Researcher: The target is a tail protein from a viral metagenome, and the binder is an 80-residue minibinder.

Target sequence: MDINMISESVSKGTYNPKPSQCDTDGVTLTRTPKMKSATFVGDGTLTPTASKKIKITGFQYSVSGLGNILQTLVVSFTTSTIKILYVLYNNMAIGDGYGDSLSGLNLEGDVDETVTVNITNGAFSLVLYYEEL

Starting binder: DEITPDDVARIIRRVFPDLSDDATLTVEASDGMITAELTDDGRTVRMHIDPRKGVIVAFVESDEDSDAMVRVAEEILAAQ

Computed backbone of the complex, before any changes:
């Protein structure tokens, strides 16, 4: 049976019928890019691998300390000043939290752009889920 | 006084700048959360509001929308 399944004559022969970006180079291209995560318990930054972009694909936070007046958690791309998560609360309790897969949004920074986490008037525990592109 | 989807929509329309004639805004309530999504010229602003806890989680794609979103968030929290 010489029908190399055919329409494909590449020596590997295992093309998936997924999007046309399924290429034969075998280089890390997947339909589900590797999920990475970063954890923050205070102000900080997330720095991409050199020459890569960060795409935020999800988050989870919980309140770990209460403050006075409005408590905020801000996650932003540092240079483009785009806010990708802004949490304001007035009546939360320790242990309250929220998470989302951010489907339908394209929260992608520029090449080499860091992500900044800023927390005011209280404390959060934050996990960011991201891909490098 | 608990804020409603109509209240949220009214605040968003008043606060967000430079909406085109083609801008769309949906605001829905489910399971005690209000979710608002504004789409205009390929940009998206999304908010998830828990009016009982006074929590707003928002996503914006520009500084100008970020400033507007903060103003919306502050008005919603003040209405609690």
């Amino acid at each position: 049976m010489d029908i190399n399944m055919i329409s494909e004559s590449v020596s590997k022969g295992t093309y998936n019928p997924k999007p046309s970006q399924c290429d034969t180079d075998g280089v890390t291209l997947t339909r589900t890019p590797k999920m990475k995560s970063a954890t923050f318990v205070g102000d900080g930054t997330l720095t991409p691998t050199a020459s890569k972009k960060i795409k935020i694909t999800g988050f989870q936070y919980s309140v770990s300390g209460l403050g006075n007046i409005l408590q905020t958690l801000v996650v932003s791309f540092t240079t483009s000043t785009i806010k990708i998560l802004y949490v304001l609360y007035n009546n939360m309790a320790i242990g309250d939290g929220y998470g989302d897969s951010l489907s339908g949004l394209n929260l992608e920074g520029d090449v080499d752009e860091t992500v900044t986490v800023n927390i005011t008037n209280g404390a959060f525990s934050l996990v960011l889920y991201y891909e490098e592109l | 006084d608990e804020i409603t989807p109509d209240d949220v929509a009214r605040i968003i329309r008043r606060v967000f700048p430079d909406l085109s004639d083609d801008a769309t805004l949906t605001v829905e309530a489910s399971d005690g959360m209000i979710t608002a999504e504004l789409t205009d010229d390929g940009r998206t602003v999304r908010m998830h509001i828990d009016p009982r806890k006074g929590v707003i989680v928002a996503f914006v794609e520009s500084d100008e929308d970020s400033d507007a979103m903060v103003r919306v968030a502050e008005e919603i929290l003040a209405a609690q």

How does this design sit on the target?

Modeller: Its strand 4 runs alongside a target strand, with binder I56 and K53 making backbone hydrogen bonds to target L88 and N91. Binder F59 rests among target F59, L85, L102 and L105. On either side, strand 3 reaches target Y98, D100 and L105, while helix 2 covers target K83, Y86 and L88. All structures and outcomes here are computed predictions about the interface, not measurements.

Researcher: Taking that design as the baseline, what does R46E do?

Modeller: It ranks about the same. On strand 3, arginine hydrogen-bonds to the backbone of target S103 and lies against target L105, which glutamate only grazes. Binder T44 and H48 also lose contacts while binder F59 gains target L107, so the strand 3 contacts seem dispensable here. The mutation is not kept.

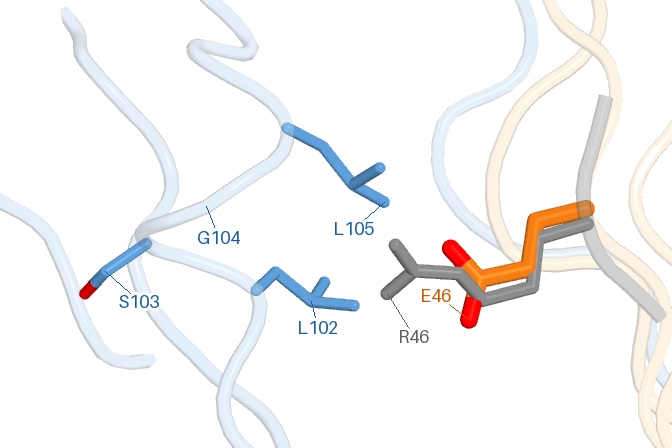
R46E beside target S103 and L105, with the old side chain gray, the new one orange and target residues blue. Dashes in these pictures mark polar contacts in a single prediction; a bond that most other predictions lack is treated as absent in the text.

Researcher: What about K53E, D63Q and E74R together?

Modeller: That variant ranks lower. Binder position 53 loses its salt bridge to target D96 and its backbone bond to target N91, Q63 lacks the hydrogen bond to target T81, and position 74 stays peripheral. Putting an acid near target D96 plausibly causes repulsion, though the three effects cannot be separated.

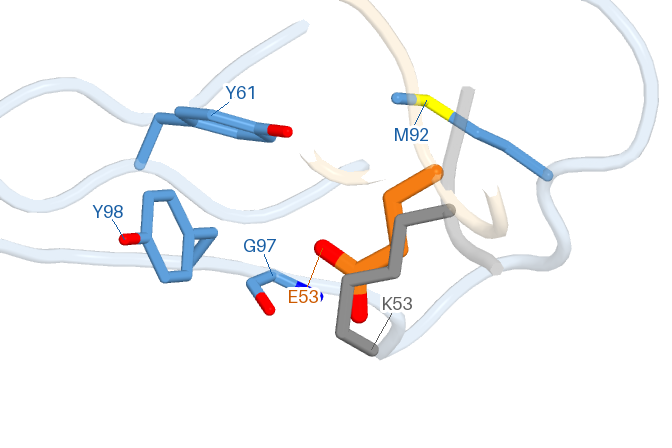
K53E near target Y61, M92 and Y98, with the old binder laid onto the new pose.

Researcher: And F59L, V70A and E74L?

Modeller: The prediction is essentially unchanged, and the baseline stays. Binder L59 loses target F59 but still reaches target L85, L102 and L105. A70 keeps contact with target Y86, and position 74 still just brushes target L88. Smaller hydrophobic side chains appear tolerable at 59 and 70.

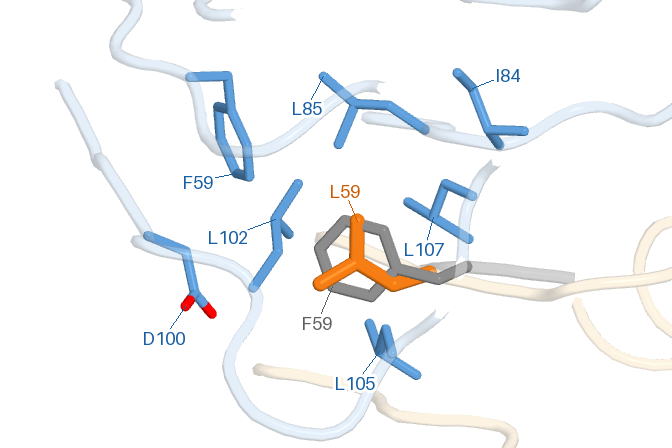
F59L among target F59, L85, L102 and L105.

Researcher: How does E61G fare?

Modeller: It comes out level and is not carried forward. This loop position has only glancing contacts before and after. Binder S66 and E74 gain hydrogen bonds while R46 and D63 lose theirs, changes that may cancel.

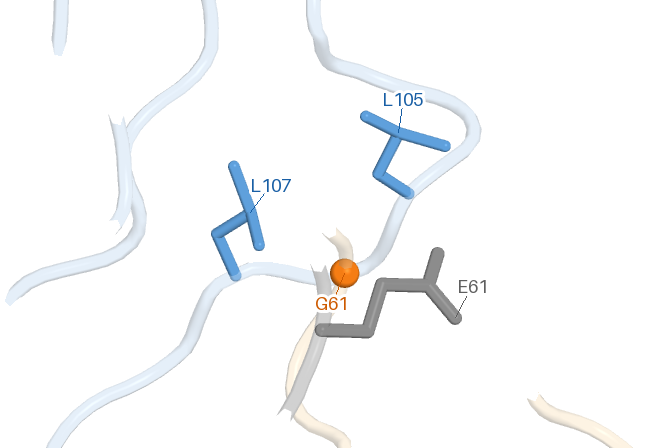
E61G near target L105 and L107, with the old binder laid onto the new pose.

Researcher: What happens with V55Y, I56K and A58Y?

Modeller: They give a predicted loss. The backbone bond from binder position 56 to target L88 disappears. Position 55 trades target Y89 and M92 for L88, K56 lies against target Y61 and Y98, and Y58 meets target F59 and L85. These larger side chains seem to push strand 4 out of its original pairing.

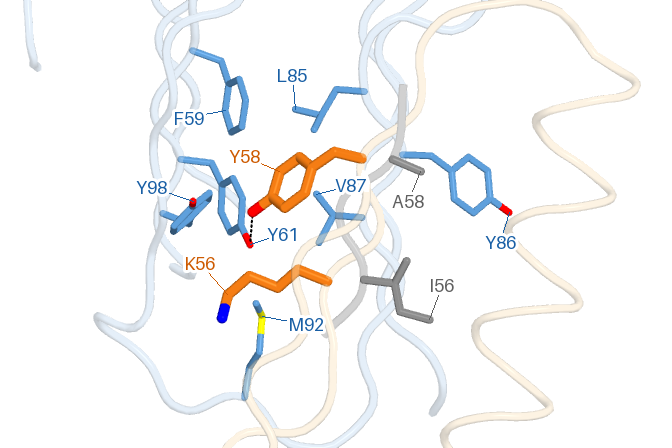
I56K and A58Y with target F59, Y61, L85 and Y98.

Researcher: And R46S, V55I and A58L?

Modeller: This variant comes out behind in the prediction. S46 makes no lasting contact, binder T44 and H48 lose theirs, and L58 reaches target F59. The backbone bond to target L88 passes from binder position 56 to 55, suggesting that the strand slips by one residue. Because side chains alternate faces along a strand, such a slip changes their partners.

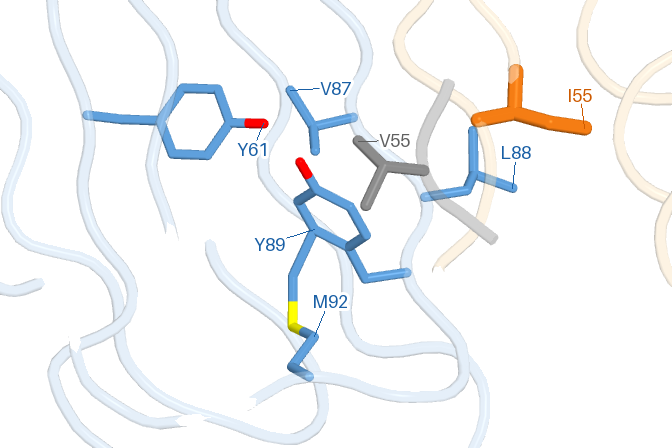
V55I beside target V87, L88 and Y89.

Researcher: What do I56V and D63G do?

Modeller: The ranking hardly moves, so the baseline stands. Binder position 56 loses its backbone bond to target L88, and position 63 its hydrogen bond to target T81. The contacts do not explain why this costs so little.

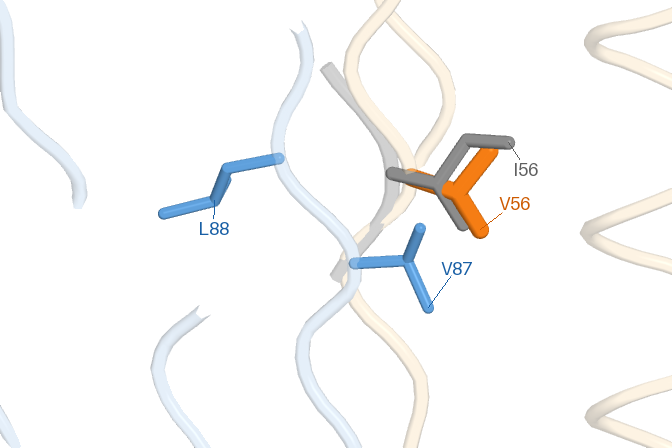
I56V beside target V87 and L88.

Researcher: How about R46E, I56P and E74Q?

Modeller: They are predicted to impair binding. The binder shifts, with P56 meeting target Y61 and Y98 instead of pairing with L88. Strand 3 loses contacts, and Q74 is marginal. Proline has no backbone NH for strand pairing, making it the likeliest cause, especially as R46E alone is neutral.

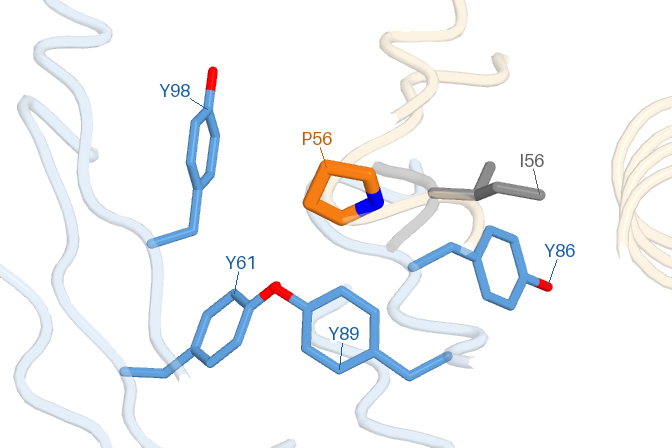
I56P near target Y61 and Y98, with the old binder laid onto the new pose.

Researcher: What does V60A do?

Modeller: It ranks higher and becomes the baseline. Valine on strand 4 presses against target K83, whereas alanine only skims that area. Binder S66 now hydrogen-bonds to the backbone of target K83, so removing bulk may let helix 2 settle better, even though binder R46 and K53 give up some contact.

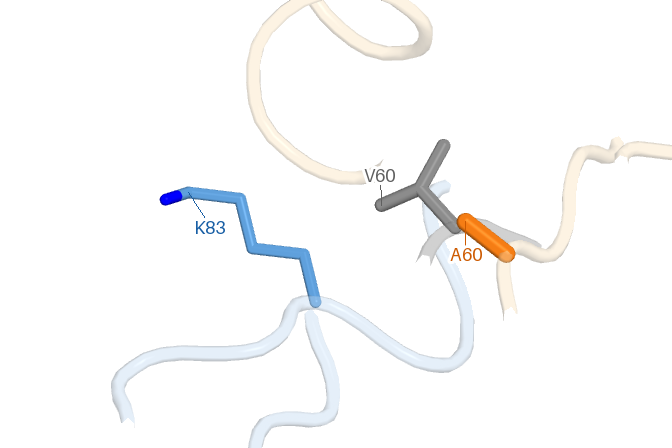
V60A beside target K83.

Researcher: And D18N, V55R and I56V?

Modeller: That is a predicted gain, and all three are carried forward. R55 retains valine's contact with target Y89 and adds a salt bridge to target D96. V56 preserves the backbone bond to target L88, and position 18 has no stable contact either way. The new charge pair is the most plausible contributor, although no variant isolates it.

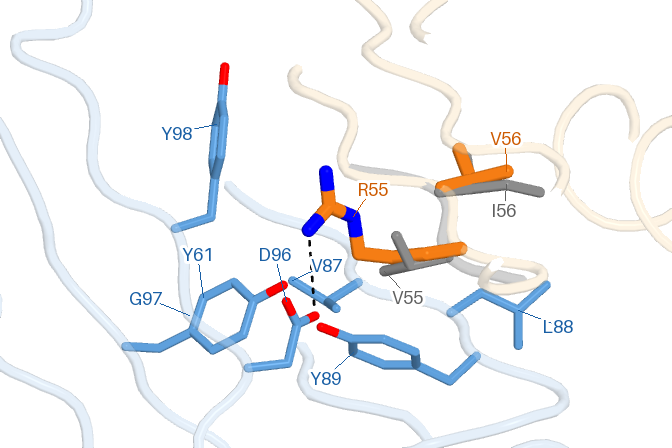
V55R and I56V with target L88, Y89, D96 and Y98.

Researcher: What about R55T, A73P and L77I?

Modeller: The variant ranks far lower. In the baseline, R55 pairs with target D96, A73 touches target Y86, and L77 covers target L88, Y89 and N90. The mutated binder cannot be placed reliably, so its contacts are unknown. Removing the charge and putting proline inside helix 2 could both contribute.

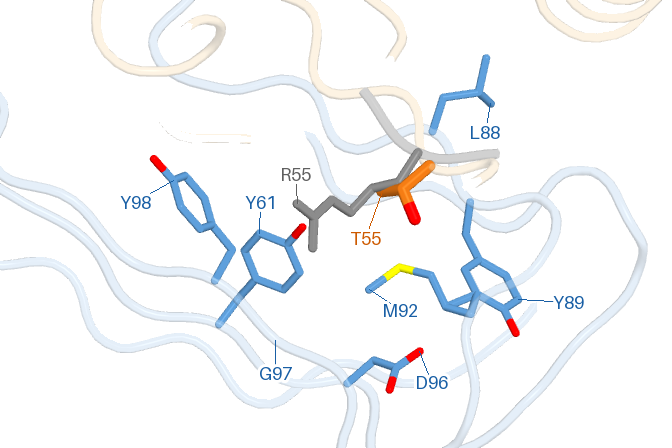
R55T with target Y89, D96 and Y98.

Researcher: How does A58M fare?

Modeller: It brings a large predicted loss. Methionine keeps alanine's backbone bond to target Y86 and adds packing against that residue, but binder A73 loses target Y86 and binder L77 loses target Y89. The longer side chain probably crowds helix 2 away.

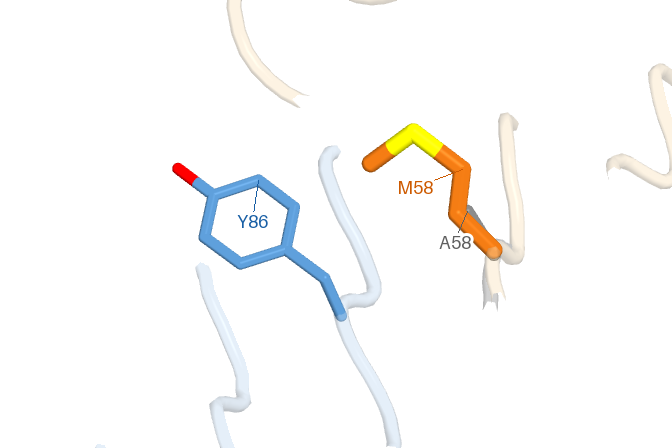
A58M beside target Y86.

Researcher: And T44S, E61Q and V70R?

Modeller: They come out far behind in the prediction. Binder positions 44 and 46 no longer pack against target L105. In this baseline E61 hydrogen-bonds to the backbone of target N106, whereas Q61 bonds to that of L105. R70 keeps target Y86 but loses K83, perhaps through repulsion between positive charges. No single mutation can be blamed.

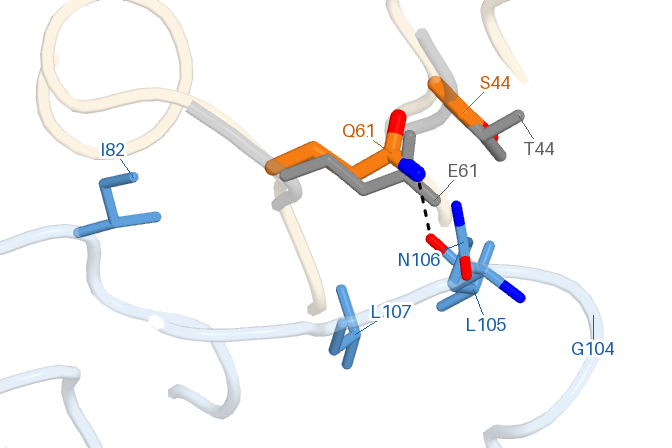
E61Q and T44S near target L105, N106 and L107.

Researcher: What happens with R43K and V70S?

Modeller: The pair is predicted to improve binding, and both join the baseline. Serine stays against target Y86 and replaces valine's packing on target K83 with a hydrogen bond. Binder E74 and H48 gain hydrogen bonds to target Y86 and D100, respectively. Position 43 has no persistent contact, so a small hydroxyl suiting the lysine is the likelier explanation, though V70S is not tested alone.

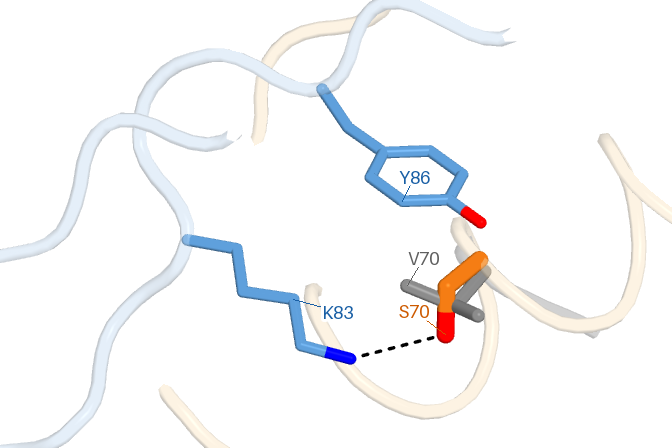
V70S beside target K83 and Y86.

Researcher: What does A58M do on this baseline?

Modeller: It again ranks far lower. Methionine keeps the backbone bond and leans on target Y86, and this time binder M69 loses that tyrosine, while binder T44 and E61 also shed contacts. This supports the idea that bulk at 58 competes with helix 2.

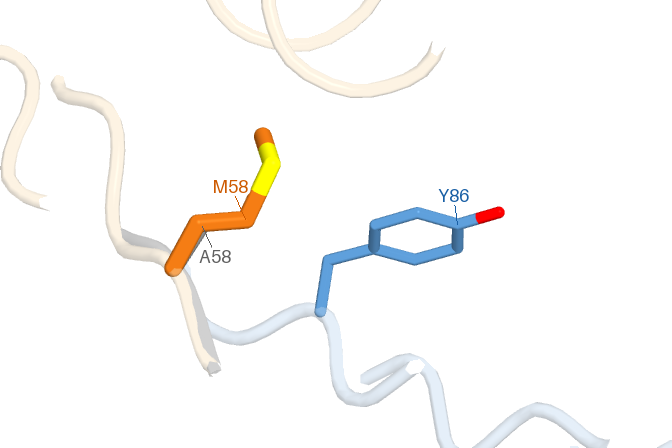
A58M beside target Y86.

Researcher: How about S62P, L77I and Q80L?

Modeller: The result is a predicted loss. P62 adds packing with target F77, I82 and L107, I77 keeps leucine's contacts and adds target L70, and position 80 still only grazes target N90. However, binder R46 loses target S103 and L105, and binder H48 its bond to target D100. Similar losses are tolerated with R46E, so the contacts leave this outcome largely unexplained.

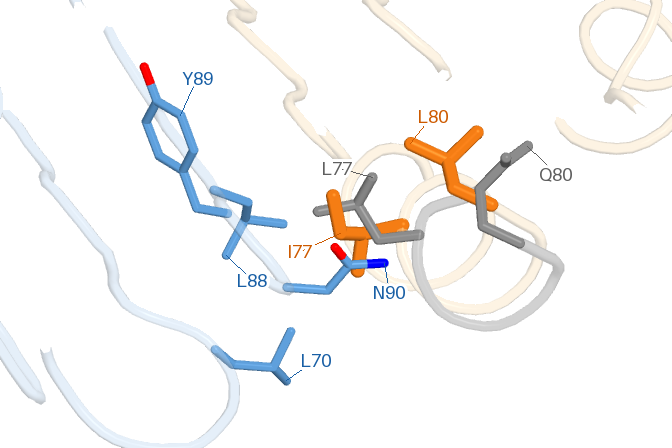
L77I and Q80L near target L70, L88, Y89 and N90, with the old binder laid onto the new pose.

Researcher: And G54K?

Modeller: It comes out behind in the prediction. Lysine retains glycine's backbone bond to target N90 and adds packing on target N90 and N91, but binder L77 loses its backbone hydrogen bond to N90. A side chain at the start of strand 4 may obstruct the end of helix 2.

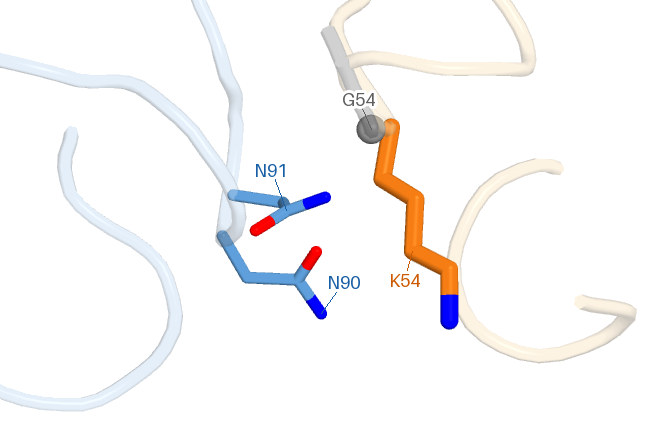
G54K beside target N90 and N91.

Researcher: What does A60V do?

Modeller: It is predicted to impair binding greatly. The restored valine presses on target K83 again, while binder D63 loses its hydrogen bond to target T81 and binder E61 its packing on target N106. Alanine thus ranks above valine in two backgrounds, probably because it leaves its neighbours room.

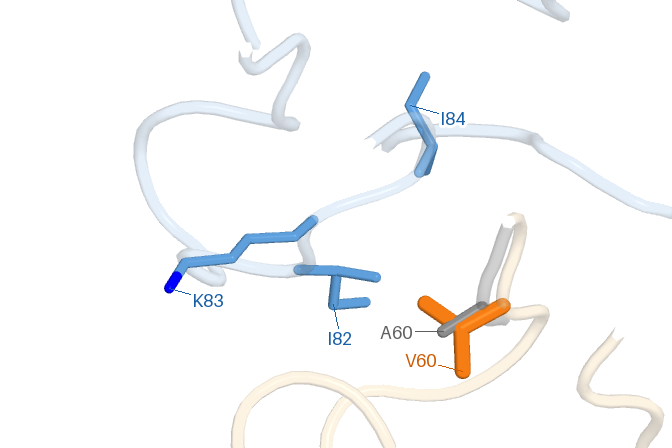
A60V beside target I82, K83 and I84.

Researcher: Which design is best overall?

Modeller: The one carrying D18N, R43K, V55R, I56V, V60A and V70S. It ranks far higher than the start, and its interface is predicted with confidence.

Final binder: DEITPDDVARIIRRVFPNLSDDATLTVEASDGMITAELTDDGKTVRMHIDPRKGRVVAFAESDEDSDAMSRVAEEILAAQ

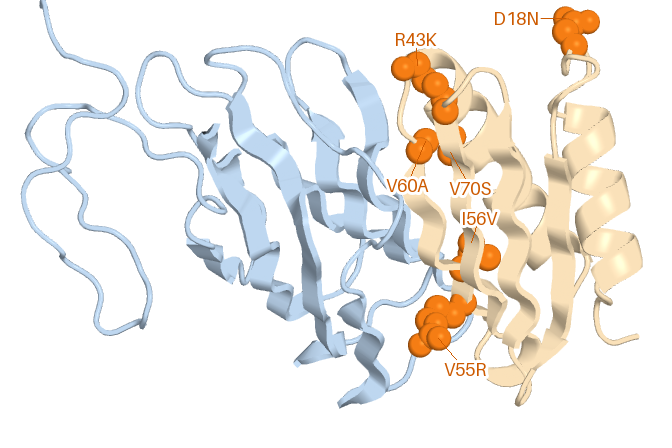
The final complex, with the target pale blue, the binder pale orange and side chains that differ from the start as orange spheres.

Researcher: So what does this target want from a binder?

Modeller: The predictions favor a paired strand, with the backbones of binder G54, V56 and A58 bonded to target N90, L88 and Y86. Hydrophobic side chains at binder 57 and 59 cover the patch around target F59, L85 and V87, while positive ones at 53 and 55 meet target D96. On helix 2, the favored design has a small polar residue at 70 for target K83, with M69, A73, E74 and L77 covering target Y86 and L88. Binder strand 3 and E61 add contacts around target L105, some apparently dispensable.

The predictions also favor keeping binder 54, 58 and 60 small, since larger side chains there gain contacts of their own while other residues lose theirs. With less certainty, because those mutations come in groups, they argue against proline within strand 4 or helix 2, and against placing like charges near target D96 or K83.